Client: The target is a DUF739 family protein: MSFDYSKLLGRIIEKYGSQQEFAKAMSLSEKILSEKLNSKAYWKQKDIDKAVELLDIDREKIGIYFFNKKVQKV

My starting design is a 93-residue minibinder: SEEAERDQAEFERAARRAREEGTAEALLELALVLIRMRDRFIERFSRRTGISEDEIYENMALSASDEEGLAIERNMEEAWRVQQEREEAARRR

Computed backbone of the complex, before any changes:
Amino acid sequence: MSFDYSKLLGRIIEKYGSQQEFAKAMSLSEKILSEKLNSKAYWKQKDIDKAVELLDIDREKIGIYFFNKKVQKV
Amino acid sequence: SEEAERDQAEFERAARRAREEGTAEALLELALVLIRMRDRFIERFSRRTGISEDEIYENMALSASDEEGLAIERNMEEAWRVQQEREEAARRR
Repeated sequence: MSFDYSKLLGRIIEKYGSQQEFAKAMSLSEKILSEKLNSKAYWKQKDIDKAVELLDIDREKIGIYFFNKKVQKV
Repeated sequence: SEEAERDQAEFERAARRAREEGTAEALLELALVLIRMRDRFIERFSRRTGISEDEIYENMALSASDEEGLAIERNMEEAWRVQQEREEAARRR
């Protein structure tokens, strides 16, 4: 199952200006962050918690940012 | 496995609560249950296969055909549906 992280990416750009800067804040390589954002790698609980804190996301919105299903073409 | 069955039961209770109550707290609980289920699945899959947890996290294809992994995928789809129903209801208000 693929997740749509476009909303998360928008928040990353808003708060950090780039994936590169956010990857630094997360202590992740740019490659690993890109793979997570493209549904190629899983998000660990600790990484979700850190991202929520760094991006100033209300915890009640975790589902909206991390469990948003990617809509497939019909 | 007994651990997977307990995880599934926890998910089903959280999903029922989220659907029935529709509160932000219930939706948060459902998301947290899913995160824990996935982390526990990866630990079990790692023990069964000998593949390190880090490698499994970094490459979803390694676990994509596992029966327990597929069950979690179905749970994630169910949780997404619950979330969409709540978002639609909120937009109508």

Where do they meet?

Consultant: The binder's second helix lies against target Q45, I48, F67 and the R59–E60 loop. Its third helix and the following loop run along target K40 to K44, while its fourth helix reaches target M1, F3, I64, N68 and K69. All the structures and outcomes here are model predictions, with no experimental test behind them.

Client: The first candidate is Y57→F + E58→M. Binder Y57 packs against target Y42 and K44 and makes a backbone hydrogen bond with Y42, while E58 rests on target I32. What happens?

Consultant: It is far less likely to bind, by the model. No reliable pose emerges, so there are no new contacts to interpret. The tyrosine's hydroxyl and the glutamate's charge disappear together, and I cannot assign the loss to either.

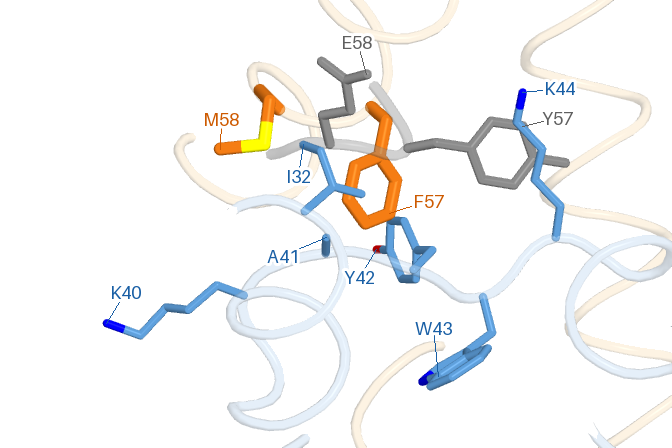
Y57→F + E58→M laid onto the starting pose near target I32, Y42 and K44, with old side chains gray, new ones orange and target residues blue. These views use one predicted model apiece and draw its polar contacts as dashes; the discussion ignores those that don't recur across predictions.

Client: What about S63→Y? This binder loop serine hydrogen-bonds to target Y42.

Consultant: Predicted affinity decreases sharply, and again the model cannot place the binder with confidence. A large, rigid ring may not fit here, though without a pose that is a guess.

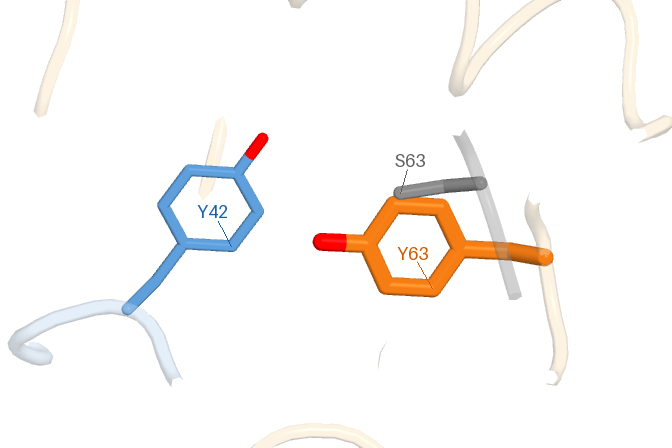
S63→Y beside target Y42.

Client: And L28→I + Y57→H? L28, on the binder's second helix, touches target R59, and Y57 lies against target Y42 and K44.

Consultant: The predicted effect is negative. Binder I28 keeps R59 and adds target E60. H57 retains the backbone bond and the K44 contact but no longer packs against Y42. That lost packing may matter, although either mutation could be responsible.

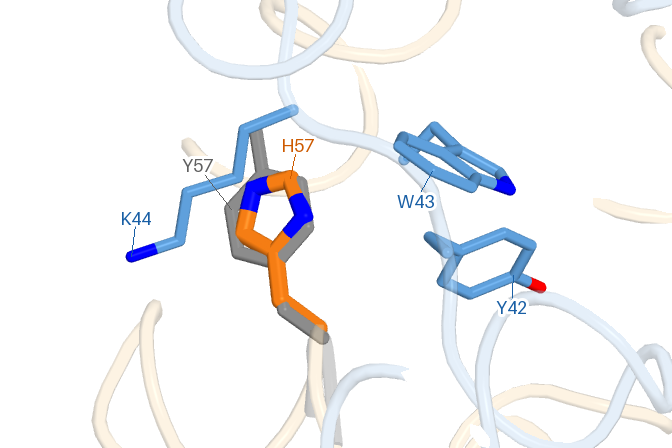
Y57→H with target Y42, W43 and K44.

Client: How about R38→Q + M60→A? Binder R38 leans on target Y42 and hydrogen-bonds to the W43 backbone. M60, in the binder loop, covers target S39 through Y42 and makes a backbone bond with K40.

Consultant: Predicted affinity is essentially unchanged. Glutamine reproduces the arginine's contacts, and alanine keeps the backbone bond while still touching K40 and Y42. Small gains appear elsewhere, including binder A31 against target I62. Apparently neither the charge at 38 nor the long side chain at 60 is essential.

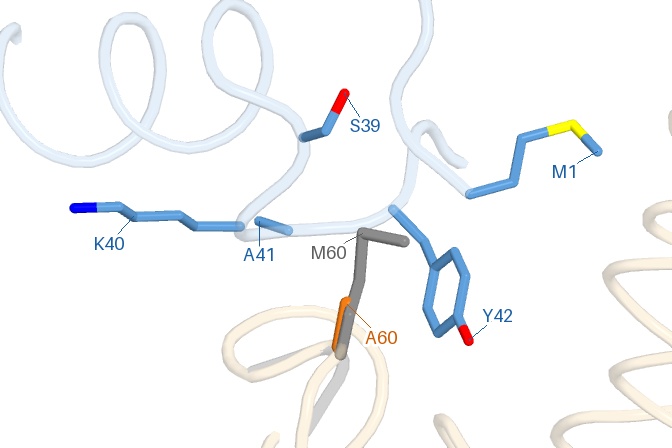
M60→A beside target S39 through Y42.

Client: Take Y57→L + M60→Y, which changes both residues that make backbone bonds to the target's K40–Y42 stretch.

Consultant: This candidate is less likely to bind, by the model. Both backbone bonds survive, and binder Y60 touches K40 and Y42. But L57 loses its packing on Y42, and binder D54 loses its salt bridge to target K44. A ring at 60 does not seem to replace one at 57, though the two effects are not separated.

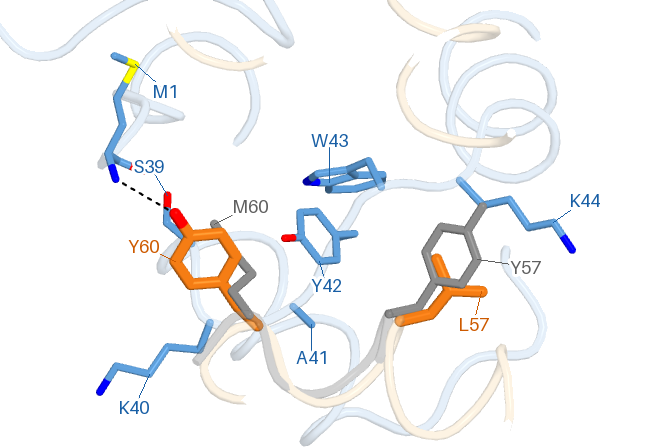
Y57→L + M60→Y along target K40 through K44.

Client: What does A24→N + Q83→M do? Binder A24 touches target E60, and Q83, on the fourth helix, touches target I64.

Consultant: The predicted effect is neutral. N24 still meets E60, while M83 shifts to target G63. Keeping one contact and trading another seems to come out even.

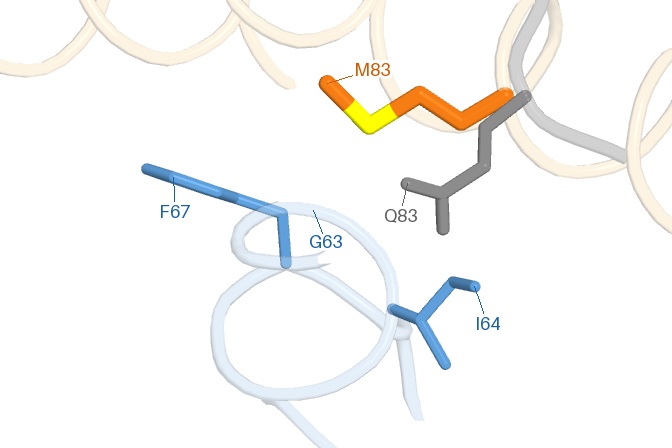
Q83→M near target G63, I64 and F67.

Client: And M60→P alone, replacing the methionine that covers target S39 through Y42?

Consultant: The model finds it about as likely to bind as the incumbent, which is still the starting design. Proline packs against target K40, A41 and Y42 but, lacking an amide hydrogen, cannot donate a backbone bond. The K40 bond goes, as does binder R38's bond to target W43. Proline's rigidity might offset those losses.

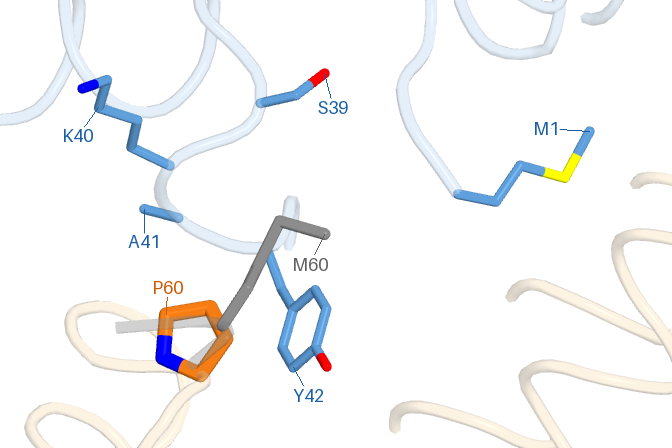
M60→P against target K40, A41 and Y42.

Client: How does I42→R + Q83→F fare? Binder I42 packs against target Y42, and Q83 against target I64.

Consultant: Predicted affinity hardly moves. R42 still lies on Y42, and F83 reaches target G63 and F67. Binder E87 gains a salt bridge to target K61, while binder A31 trades F67 for target I62. The contacts seem to be rearranged without net benefit.

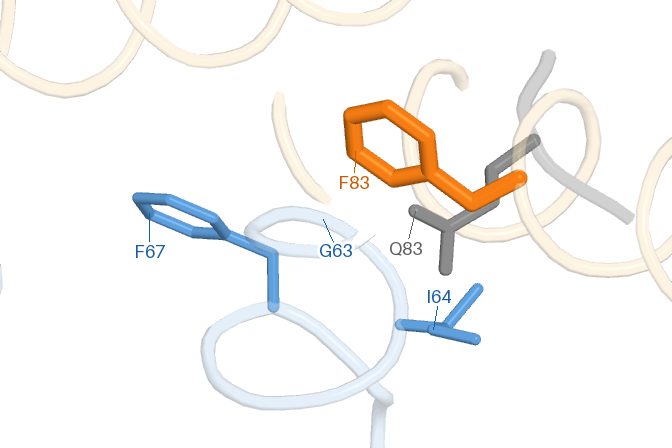
Q83→F near target G63, I64 and F67.

Client: What about A31→F? That alanine, on the binder's second helix, touches target F67.

Consultant: Predicted affinity increases greatly, and this candidate becomes the incumbent. Binder F31 packs against target I62 and G63 as well as F67. The ring probably fills a hydrophobic space that a methyl group leaves mostly empty, with the target's glycine, which has no side chain, allowing a close approach.

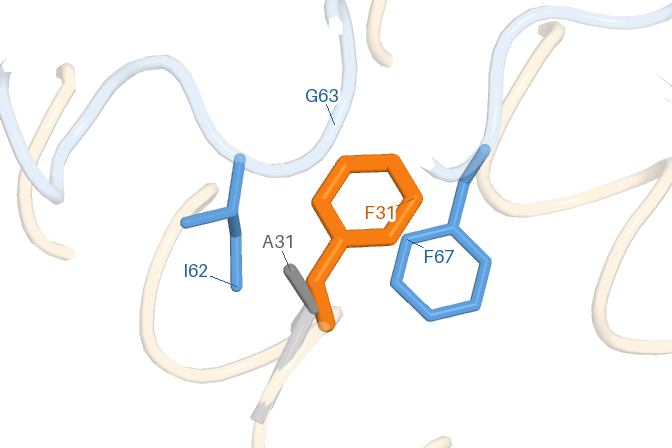
A31→F among target I62, G63 and F67.

Client: With F31 in place, consider L28→F + Y57→R. Binder L28 now touches target R59, E60 and I62, and Y57 still lies on target Y42 and K44.

Consultant: The predicted effect is strongly negative. F28 loses E60, and binder W80 comes away from target N68. R57 keeps the backbone bond but gives up the Y42 packing and brings a positive charge close to K44. Repulsion and poorer packing could both contribute.

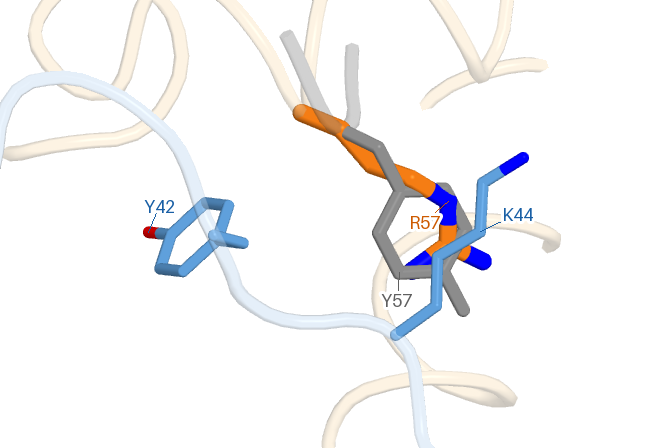
Y57→R beside target Y42 and K44.

Client: And L28→I by itself, changing only the leucine against target R59, E60 and I62?

Consultant: Binding becomes less likely, by the model. Isoleucine holds R59 and E60 but loses I62, and binder S63's bond to target Y42 also goes. Isoleucine branches closer to the backbone than leucine, which may suit both the helix and this surface less well.

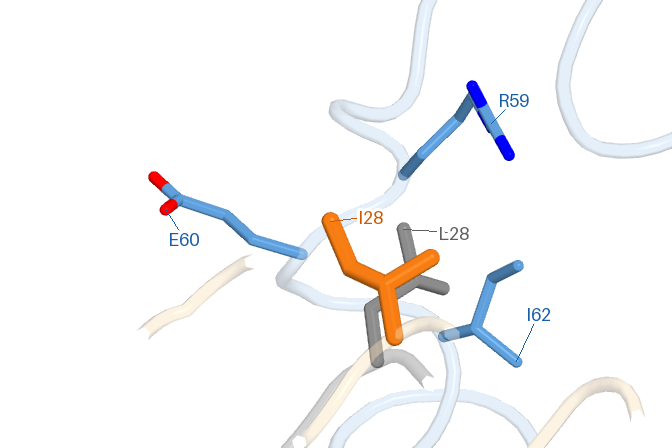
L28→I near target R59, E60 and I62.

Client: What of E58→Q, where the binder's glutamate rests on target I32?

Consultant: There is no appreciable change in predicted affinity. Glutamine touches I32 too, so the contact probably relies on the side chain's shape more than its charge.

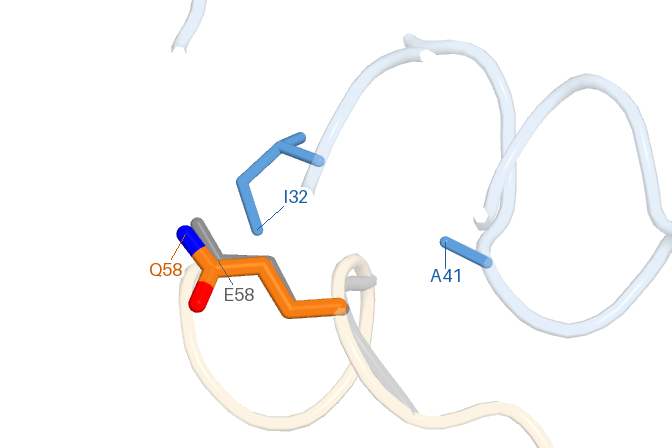
E58→Q near target I32 and A41.

Client: How about E73→G? On the binder's fourth helix, E73 packs against target M1 and hydrogen-bonds to its backbone.

Consultant: Predicted affinity decreases. Glycine only grazes M1 and the bond is gone. Binder E77 also stops packing against target K69, and binder L28 against target E60. The mutation probably removes an anchor on the target's N-terminus, and glycine may loosen the helix too.

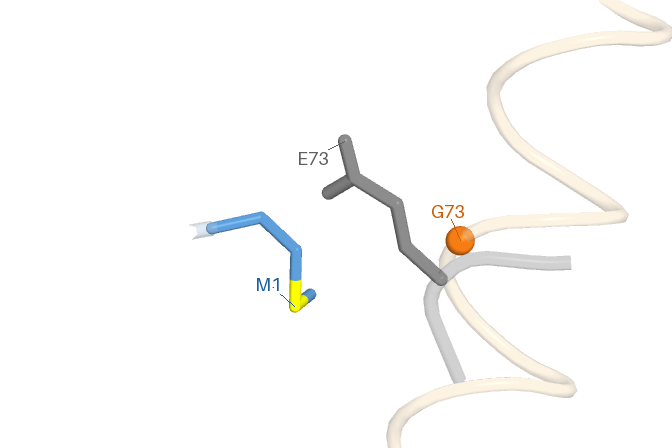
E73→G beside target M1.

Client: And L32→Q? Binder L32 only brushes target R59 and I62.

Consultant: The prediction stays level with the incumbent. Glutamine makes no lasting contact with the target, and the leucine presumably contributes too little to be missed.

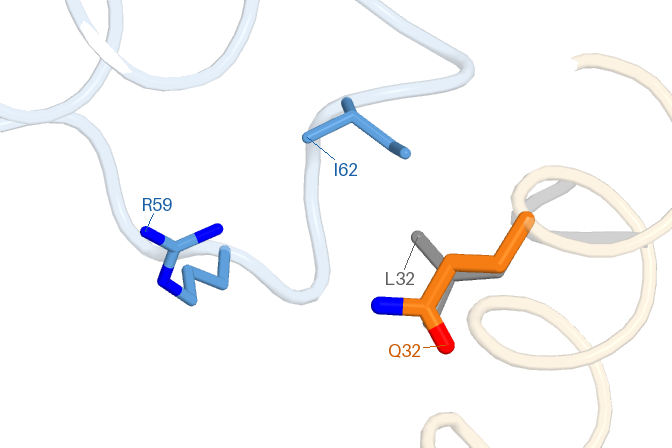
L32→Q near target R59 and I62.

Client: What does S63→L do, replacing the binder serine that hydrogen-bonds to target Y42?

Consultant: The predicted effect is negligible. Leucine packs against Y42 instead. Elsewhere, binder E25 and E29 gain salt bridges to target R59, while contacts with target E60 and G63 are lost. The serine's bond appears dispensable, so the earlier tyrosine result more plausibly reflects bulk or shape, though that candidate also lacks F31.

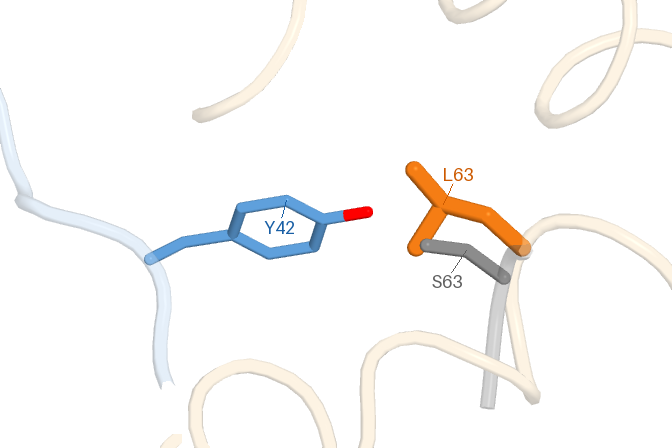
S63→L beside target Y42.

Client: And Y57→R alone, removing the binder ring that lies on target Y42 and K44?

Consultant: It is less likely to bind, by the model. Arginine keeps the backbone bond and the K44 contact but loses the Y42 packing, just as histidine and leucine do. That shared loss is the likeliest explanation. The drop is smaller than with L28→F included, suggesting that phenylalanine at 28 carries its own cost.

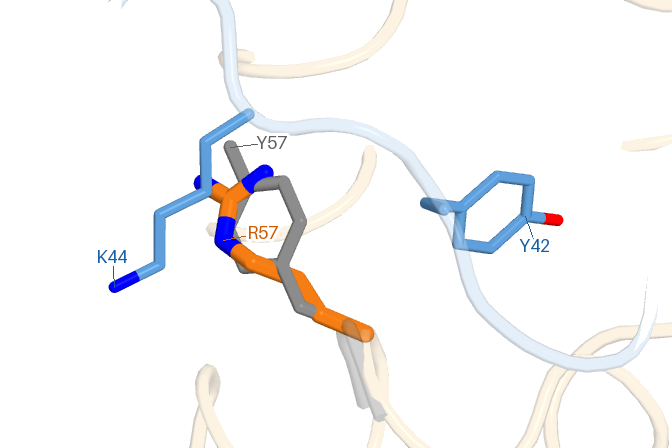
Y57→R with target Y42 and K44.

Client: What about M60→P + M76→Q? Binder M60 covers target S39 through Y42 and bonds to the K40 backbone, while M76, on the fourth helix, packs against target F3.

Consultant: The predicted effect is positive, so this candidate becomes the incumbent. P60 packs against K40, A41 and Y42 without the backbone bond, and Q76 still meets F3. Binder R38 now hydrogen-bonds to target Y42 instead of W43, and binder D39 packs against target Q45 and bonds to its backbone. Binder I42 and S63 lose their Y42 contacts.

These exchanges do not clearly explain the gain. M60→P alone is neutral in the starting design, and M76→Q never appears alone, so neither can take the credit.

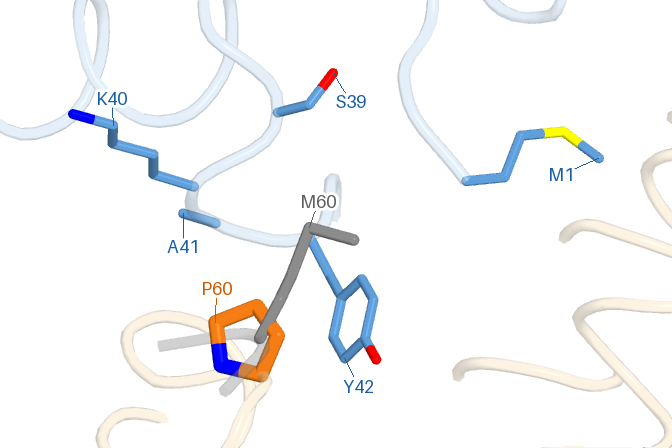
M60→P alongside target K40, A41 and Y42.

Client: Which design is best overall?

Consultant: The one carrying A31→F + M60→P + M76→Q. By the model, it has a confident interface and is far more likely to bind than the start. Its sequence is: SEEAERDQAEFERAARRAREEGTAEALLELFLVLIRMRDRFIERFSRRTGISEDEIYENPALSASDEEGLAIERNQEEAWRVQQEREEAARRR

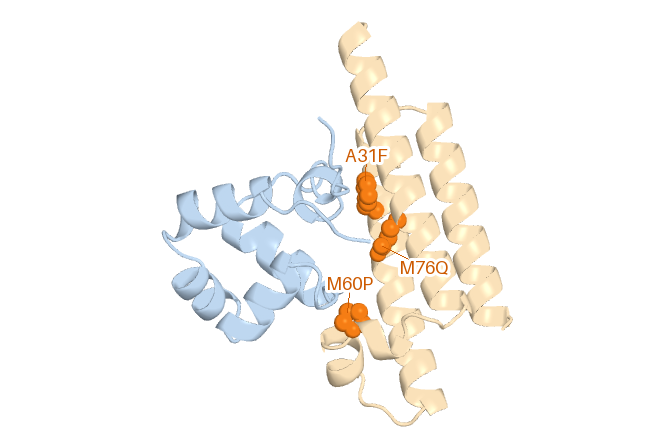
The whole final complex, with the target pale blue, the binder pale orange and the side chains that differ from the start as orange spheres.

Client: So what does this target want from a binder?

Consultant: The predictions favor a large hydrophobic ring at binder position 31, against target G63 and F67, with leucine nearby at 28 on the R59–E60 loop. They favor tyrosine at 57, packed against target Y42 and K44, and glutamate at 73, holding the M1 backbone. Proline at 60 and glutamine at 76 are favored as a pair.

Binder I35 against target Q45, I48 and F67, W80 against target N68 and K69, and the salt bridges from binder D54 and E77 to target K44 and K69 also carry the modelled interface, but no candidate mutates them. Binder positions 24, 32, 38, 42 and 83 tolerate the substitutions tried, as do 58 with glutamine and 63 with leucine.

The predictions argue against replacing Y57, especially together with E58→M, and against isoleucine or probably phenylalanine at 28, tyrosine at 63 and glycine at 73.